User: The target is the cyanophage baseplate Pam3 plug gp18 domain-containing protein from Negativicutes, possibly just one domain of it.

Target sequence: MYSVIPITAAPNQTFSCKVPVDGNNLVLHFKTRYNEVAGYWLISLTTNDVELLRNLPVLPADNILEQFGYLKIGSAYITKSDAVKEQWPTADTLGTEWSLIWSDTP

Starting minibinder: NYYLSPEEVLEKIKQLPPEVPEAFDDLLEMARNAKSEKTREITIEPMKEVLERFGISRENVEALVEELLSQ

Predicted complex (target, then binder):
Amino acid sequence: MYSVIPITAAPNQTFSCKVPVDGNNLVLHFKTRYNEVAGYWLISLTTNDVELLRNLPVLPADNILEQFGYLKIGSAYITKSDAVKEQWPTADTLGTEWSLIWSDTP
Amino acid sequence: NYYLSPEEVLEKIKQLPPEVPEAFDDLLEMARNAKSEKTREITIEPMKEVLERFGISRENVEALVEELLSQ
């Protein structure tokens, strides 16, 4: 099952959402930041006030969570339509031209 | 007139605005743990982009990253 994470291009944005993982619903608290000098987005995740990961680059890798398999929080993908020419989400395009997709399996 | 060794490139990165070495460290860590070539390449490309803006050639960045990933 895939979920679209309601992320936007608001700097220092925070929000929570439920993601289904292995038959469970996890409540993930997202914190975003844009490194305006380097030109890319980062996310940090917590659950129940416990930090899971910090400053994960928001880039169109295969699975941006591939190094975090031990956390068992699913997998995630940064996608765009074919018409978008950017190589990764920038200051104005996260959540519009680029989507964060969460999967309940690795 | 000078070629920069990987060590000299790393020292130049440390002297840039702090958001740059921060990005380099974050992206290198992601590249180091990448299990696919796609993930490795996409993390290296932002490094090349930002460092080129600060006068460090893509070739010098590529050589530095190759050395660091071989460790």
């Amino acid at each position: 099952m895939y979920s679209v994470i309601p992320i936007t291009a608001a700097p220092n944005q925070t929000f929570s959402c439920k993601v289904p993982v292995d038959g469970n619903n996890l409540v993930l608290h997202f914190k975003t930041r844009y490194n305006e000098v380097a030109g890319y987005w980062l996310i940090s995740l917590t659950t129940n006030d416990v930090e899971l990961l910090r400053n994960l680059p928001v880039l169109p890798a295969d699975n941006i969570l591939e190094q975090f398999g031990y956390l068992k929080i699913g997998s995630a993908y940064i996608t765009k339509s074919d018409a978008v020419k950017e190589q990764w989400p920038t200051a104005d395009t996260l959540g519009t031209e680029w989507s964060l997709i969460w999967s309940d399996t690795p | 007139n000078y070629y920069l060794s990987p060590e000299e490139v790393l020292e130049k990165i440390k002297q840039l605005p702090p958001e740059v070495p921060e990005a380099f460290d974050d992206l290198l860590e992601m590249a180091r743990n990448a299990k696919s070539e796609k993930t490795r390449e996409i993390t290296i490309e932002p490094m090349k982009e930002v460092l080129e803006r600060f006068g460090i050639s893509r070739e010098n960045v590529e050589a530095l990253v190759e050395e660091l990933l071989s460790q």

Reply: Every structure and binding outcome discussed here is a computed prediction, not a measurement.

User: What happens with threonine in place of the binder's Ser36, leucine in place of Lys38 and tyrosine in place of Phe54?

Reply: Ser36 hydrogen-bonds to target Asp62, Lys38 forms a salt bridge with it, and Phe54 rests on target Val37. Predicted affinity decreases. Thr36 keeps the bond, but Leu38 cannot pair with a charge and Tyr54 only grazes Val37, either of which may cost binding.

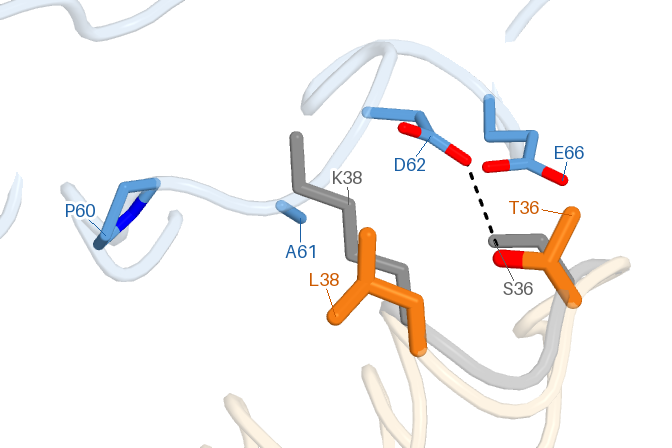
Binder Leu38 and Thr36 near target Asp62 and Glu66, with old side chains gray, new ones orange and target residues blue. Dashes in these pictures mark polar contacts in a single prediction; only those that persist from model to model count as bonds in the text.

User: And serine in place of Pro46, lysine in place of Glu49 and proline in place of Phe54?

Reply: Pro46 touches target Leu59 and Trp88, Glu49 touches Trp88, and Phe54 touches Val37. This candidate ranks lower. Ser46 and Lys49 keep their partners, but Pro54 loses Val37 and, as prolines often do, may disturb its helix.

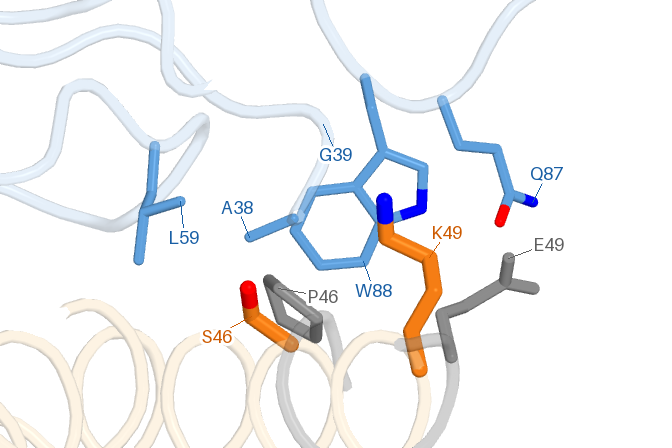
Binder Ser46 and Lys49 near target Leu59 and Trp88.

User: What about glutamine in place of Leu27, tyrosine in place of Lys35 and serine in place of Phe54?

Reply: Leu27 lies against target Tyr40 and Pro57, Lys35's backbone bonds to Glu66, and Phe54 meets Val37. The calculation strongly disfavors this set and finds no reliable binding arrangement. Making two hydrophobic contact residues polar is a plausible cause.

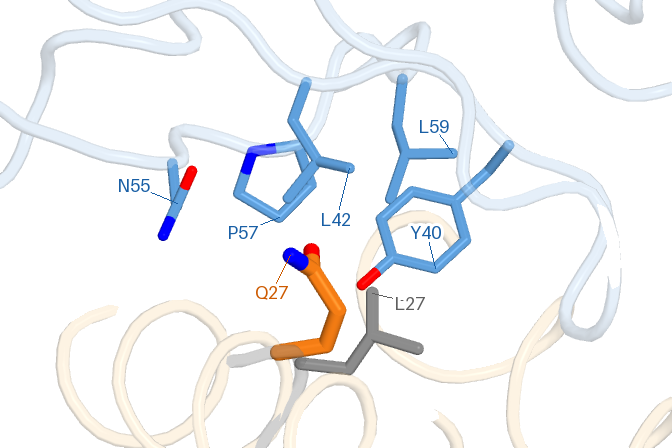
Binder Gln27, overlaid on the earlier pose, near target Tyr40 and Pro57.

User: How about asparagine in place of Glu19, valine in place of Asp26 and leucine in place of Val50?

Reply: Glu19 touches target Val37 and bonds through its backbone to Asn35; Asp26 skims the surface around Tyr40; Val50 meets Ala38. The ranking is essentially unchanged, so the starting design remains the current lead. Val26 gains target Pro57 and Leu50 shifts to Val37, perhaps offsetting lost polar links to Asn35, Arg33 and Gln67.

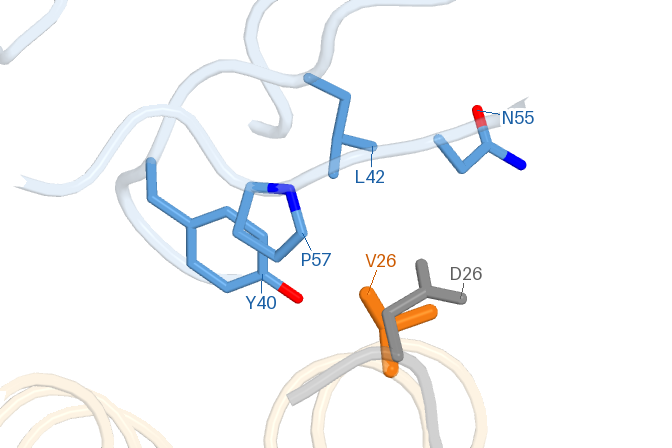
Binder Val26 near target Tyr40, Leu42, Asn55 and Pro57.

User: Suppose we put tyrosine in place of Ala23, phenylalanine in place of Glu29 and tryptophan in place of Pro46?

Reply: Ala23 sits on target Tyr40, Pro46 sits on Leu59 and Trp88, and Glu29 has no stable partner. Predicted affinity decreases sharply. Tyr23 and Trp46 touch more of the target, while Phe29 only brushes Gln67. Binder Leu27 loses target Tyr40, suggesting that the big rings crowd out existing packing.

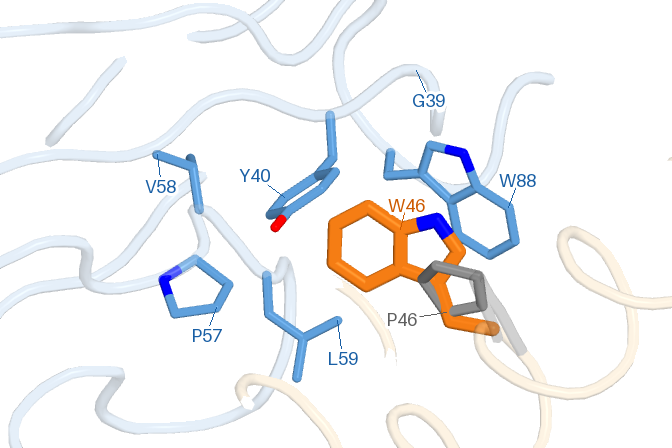
Binder Trp46 among target Tyr40, Val58, Leu59 and Trp88.

User: What of aspartate in place of Ala34 and asparagine in place of Pro46?

Reply: Ala34, in the binder's loop, grazes target Glu66; Pro46 contacts Leu59 and Trp88. The pair comes out far behind in the prediction. Asp34 presses a negative charge against Glu66, which loses hydrogen bonds to the binder, and polar Asn46 gives up Leu59. Both look like poor chemical matches.

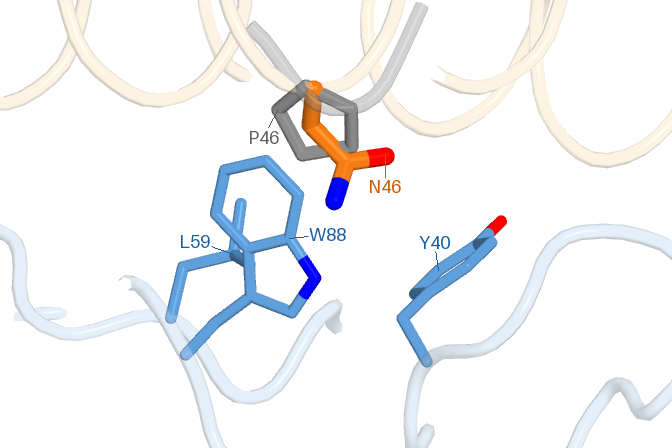
Binder Asn46 near target Tyr40, Leu59 and Trp88.

User: And histidine in place of Met30, serine in place of Lys38 and glutamine in place of Thr43?

Reply: Met30 nestles against target Pro57 and Ile64, Lys38 pairs with Asp62, and Thr43 brushes Leu59. These replacements are predicted to diminish binding greatly. His30 bonds to target Asn55 and Gln67 but leaves Ile64, Ser38 loses contact, and Gln43 meets Leu59. Burying polar groups on that hydrophobic patch may be costly.

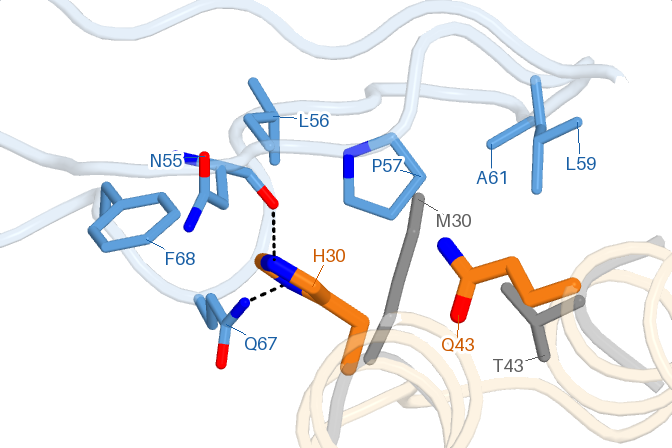
Binder His30 and Gln43 near target Asn55, Pro57, Leu59 and Gln67.

User: How do isoleucine in place of Glu19, arginine in place of Glu45 and isoleucine in place of Val50 fare?

Reply: Glu19 contacts target Asn35 and Val37, Glu45 contacts Trp88, and Val50 contacts Ala38. The candidate ranks much lower. Ile19 leaves Val37, Arg45 adds a hydrogen bond to target Gln87, and Ile50 stays on Ala38. Such modest changes do not explain the drop.

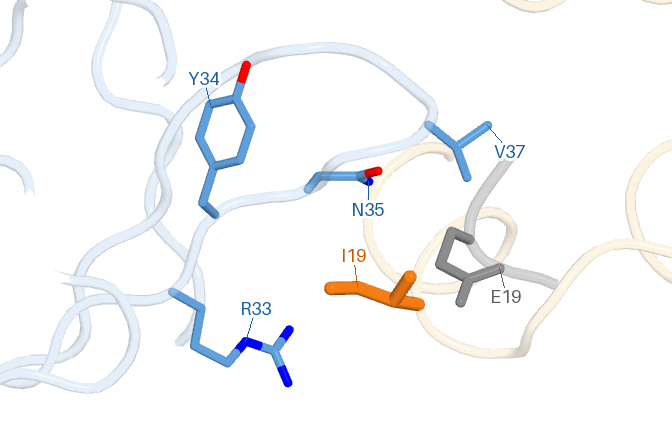
Binder Ile19 near target Arg33, Asn35 and Val37.

User: What about aspartate in place of Glu22, alanine in place of Glu29 and phenylalanine in place of Met30?

Reply: Glu22 forms a salt bridge with target Arg33, Glu29 is unengaged, and Met30 touches Pro57 and Ile64. The calculation disfavors the combination. Asp22 loses the bridge, probably because it is too short. Ala29 remains free, and Phe30 trades Ile64 for target Leu56, Gln67 and Phe68.

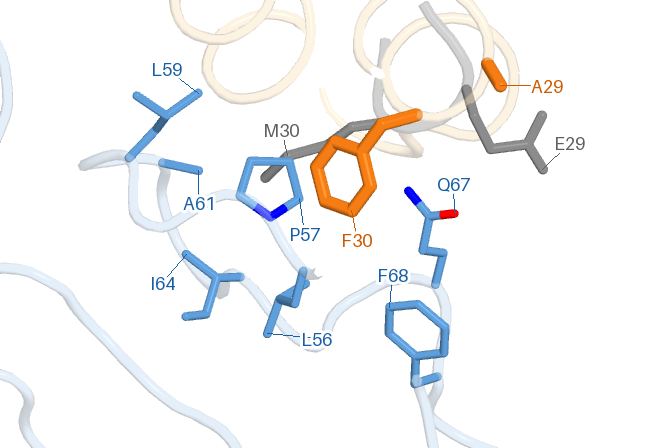
Binder Phe30 and Ala29 near target Pro57, Ile64, Gln67 and Phe68.

User: And serine in place of Asn33, asparagine in place of Ala34 and asparagine in place of Ser36?

Reply: Asn33 bonds to target Gln67, Ala34 skims Glu66, and Ser36 bonds to Asp62. Predicted affinity decreases steeply. The new residues keep those contacts, yet binder Lys35 loses its bond to Glu66 and Lys38 its salt bridge. The loop's precise shape may matter.

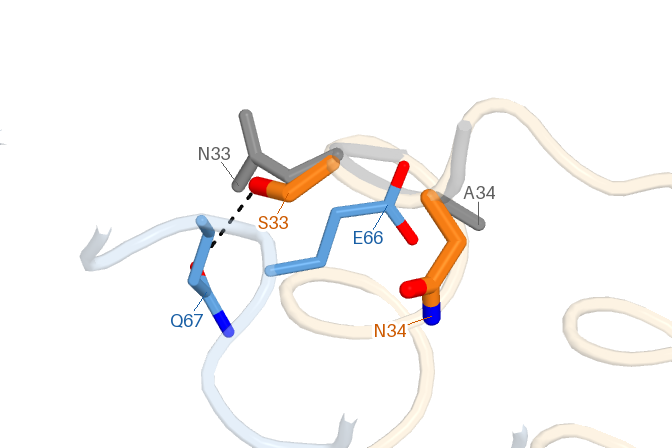
Binder Ser33 and Asn34 beside target Glu66 and Gln67.

User: What follows from leucine in place of Val20, valine in place of Ala23 and isoleucine in place of Leu27?

Reply: Val20 grazes target Val37, Ala23 and Leu27 share Tyr40, and Leu27 also meets Pro57. This set is heavily disfavored by the calculation. Each new residue gains packing, but the binder shifts and loses its links to target Arg33 and Asn35. Extra bulk and branching probably keep the helix from seating as before.

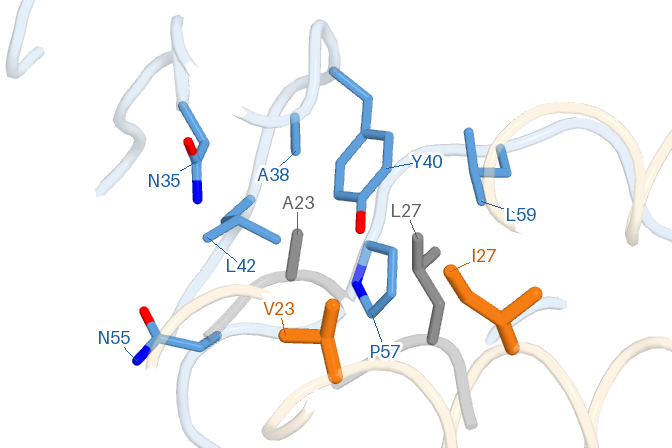
Binder Ile27 and Val23 near target Tyr40, Pro57 and Leu59.

User: How about isoleucine in place of Thr39 and leucine in place of Arg53?

Reply: Thr39 packs against target Ala61 and hydrogen-bonds to Glu66 and the Asp62 backbone; Arg53 bonds to the Val37 backbone. The pair ranks far lower, with no dependable placement on the target. Neither new side chain can hydrogen-bond, which likely removes anchors at both ends of this helix.

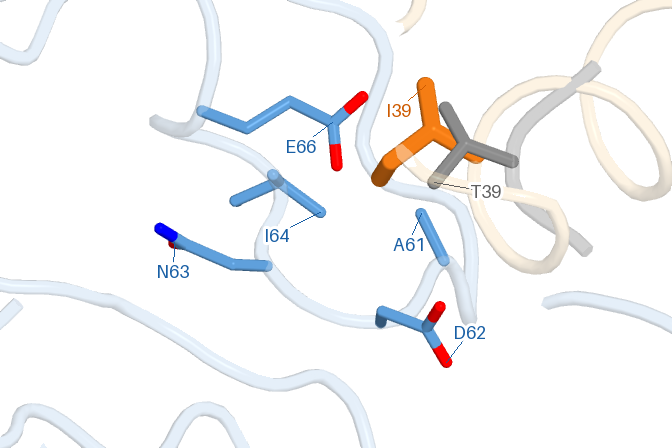
Binder Ile39, overlaid on the earlier pose, near target Ala61, Asp62 and Glu66.

User: And phenylalanine in place of Met30, with methionine in place of both Lys38 and Phe54?

Reply: The old residues meet target Pro57 and Ile64, Asp62, and Val37, respectively. This comes out behind in the prediction. Phe30 again leaves Ile64, Met38 disengages, and Met54 scarcely reaches Val37. The ring's wider contacts apparently do not make up for these losses.

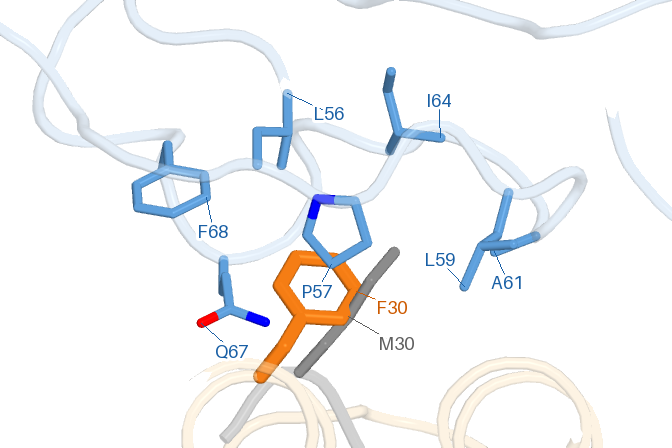
Binder Phe30 among target Leu56, Pro57, Ile64, Gln67 and Phe68.

User: What about asparagine in place of Asp26, histidine in place of Lys38 and alanine in place of Pro46?

Reply: Asp26 lies loosely near target Tyr40, Lys38 contacts Ala61 and Asp62, and Pro46 contacts Leu59 and Trp88. Predicted affinity increases, making this the current lead. Asn26 bonds to Tyr40 and touches target Leu42, His38 bonds to the target's Pro60 backbone, and Ala46 keeps both partners. The new hydrogen bonds or the helix-friendly alanine could be responsible.

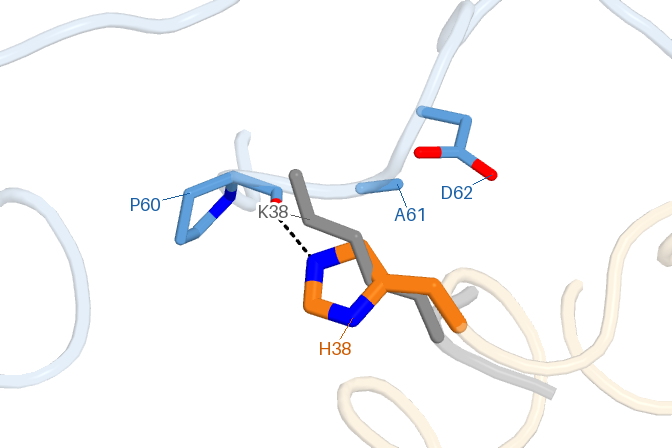
Binder His38 beside target Pro60, Ala61 and Asp62.

User: What do aspartate in place of Glu19, threonine in place of Val20 and lysine in place of Glu22 do?

Reply: Glu19 meets target Asn35 and Val37, Val20 brushes Val37, and Glu22 pairs with Arg33. They are predicted to diminish binding substantially against the current lead. Asp19 takes over Arg33 and Thr20 bonds to Asn35, but binder Asn26 loses target Tyr40. Lys22 only skims target Asn55, possibly repelled by Arg33.

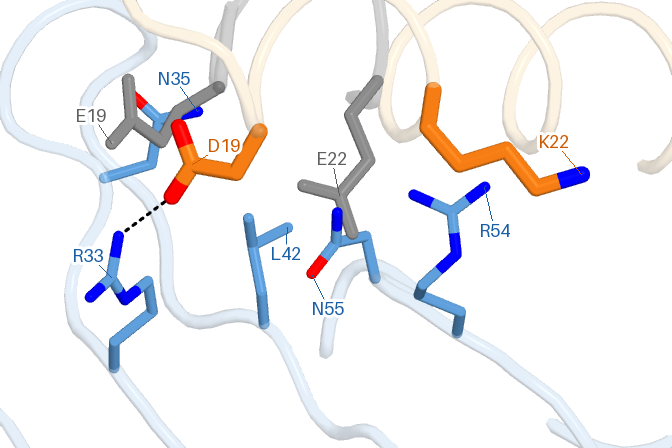
Binder Asp19 and Lys22 near target Arg33, Asn35 and Asn55, with the old binder overlaid on the new pose.

User: And glutamate in place of Ser36, aspartate in place of Ile42 and serine in place of Ala46?

Reply: Ser36 now bonds to target Asp62 and Glu66, Ile42 covers Pro60, Ala61 and Trp88, and Ala46 meets Leu59 and Trp88. The candidate falls far behind in the prediction, and its position is uncertain. Glu36 would face two like charges, and Asp42 would bury a charge on a nonpolar surface.

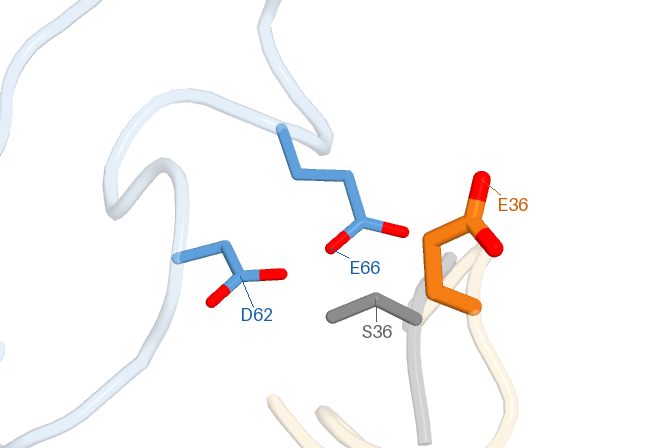
Binder Glu36 near target Asp62 and Glu66.

User: How about valine in place of Thr43 and isoleucine in place of Val50?

Reply: Thr43 grazes target Leu59, and Val50 rests on Ala38. The pair is predicted to boost binding and becomes the current lead. Val43 packs against Leu59, while Ile50 also reaches target Trp88, so a better hydrophobic fit is likely. Ile50 appeared in a much lower-ranked candidate too, so its benefit may depend on context.

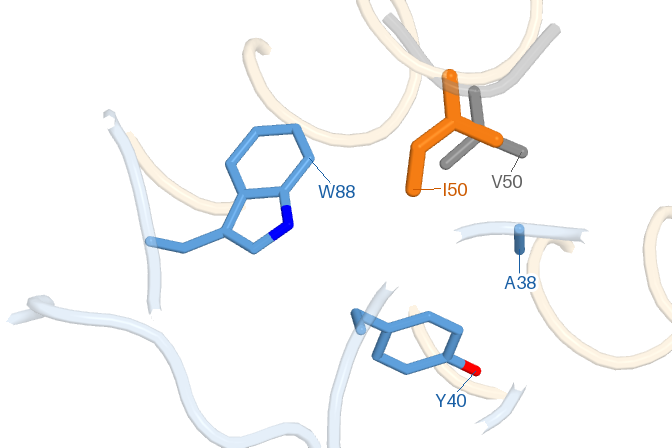
Binder Ile50 near target Ala38, Tyr40 and Trp88.

User: What about phenylalanine in place of Ala23 and leucine in place of Glu49?

Reply: Ala23 touches target Tyr40, and Glu49 touches Trp88. This ranks much lower than the current lead. Phe23 adds target Ala38 and Leu49 keeps Trp88, but binder Ser36 and Thr39 lose their bonds to target Asp62. As with tyrosine and valine, extra bulk at position 23 may unseat the binder.

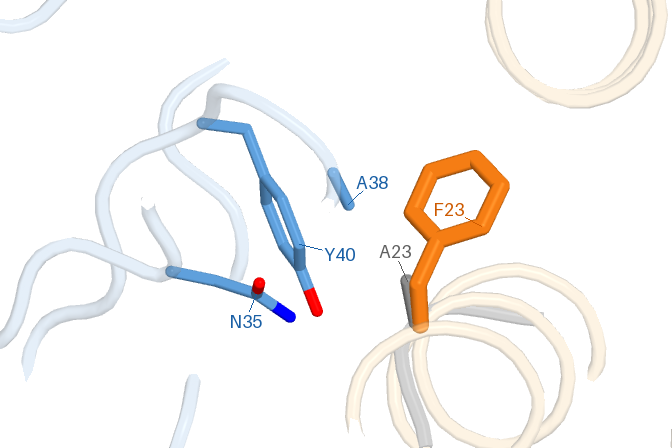
Binder Phe23 near target Asn35, Ala38 and Tyr40.

User: And glycine in place of Asn1, phenylalanine in place of Lys35 and lysine in place of His38?

Reply: Asn1 has no stable contact, Lys35 touches and backbone-bonds to target Glu66, and His38 rests on Asp62. The calculation favors this candidate, which becomes the current lead. Phe35 keeps the backbone bond and lies across Glu66 and target Gln67, Lys38 stays on Asp62, and Gly1 remains free. The added packing may help, though binder Val43 loses target Leu59 and no replacement is isolated.

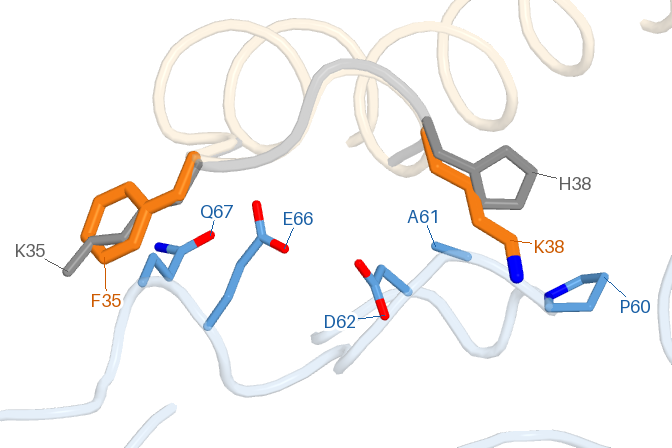
Binder Phe35 and Lys38 near target Asp62, Glu66 and Gln67.

User: Which design is best overall?

Reply: That last candidate ranks far higher than the start, with a confidently predicted interface. It carries Gly1, Asn26, Phe35, Val43, Ala46 and Ile50, with Lys38 restored.

Final sequence: GYYLSPEEVLEKIKQLPPEVPEAFDNLLEMARNAFSEKTREIVIEAMKEILERFGISRENVEALVEELLSQ

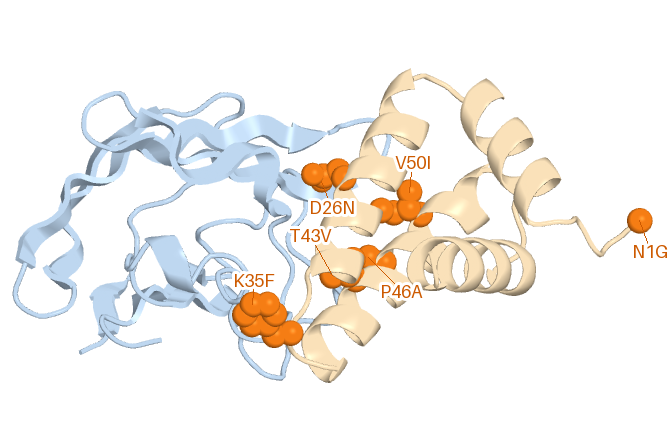
The final complex, with the target pale blue, the binder pale orange and side chains differing from the start as orange spheres.

User: What does this target want from a binder?

Reply: The predictions favor two helices with closely fitted nonpolar side chains, though the grouped replacements leave individual effects uncertain. Binder Ala23, Leu27 and Met30 cover target Tyr40, Pro57 and Ile64. Binder Ile42, Ala46, Ile50 and Phe54 cover target Leu59 to Ala61, Trp88, Ala38 and Val37.

Around that core, they favor a long acidic side chain at binder position 22 for target Arg33, and asparagine at 26 for Tyr40. Target Asp62 and Glu66 suit small hydroxyl side chains at binder positions 36 and 39 and lysine or histidine at 38, with phenylalanine at 35 lying over Glu66 and Gln67.

The calculation disfavors candidates with extra bulk at binder position 23, rings at 30, large or polar residues at 46, polar groups in the core, or acids facing target Asp62 and Glu66. More contacts alone do not raise predicted affinity, especially when they displace existing ones.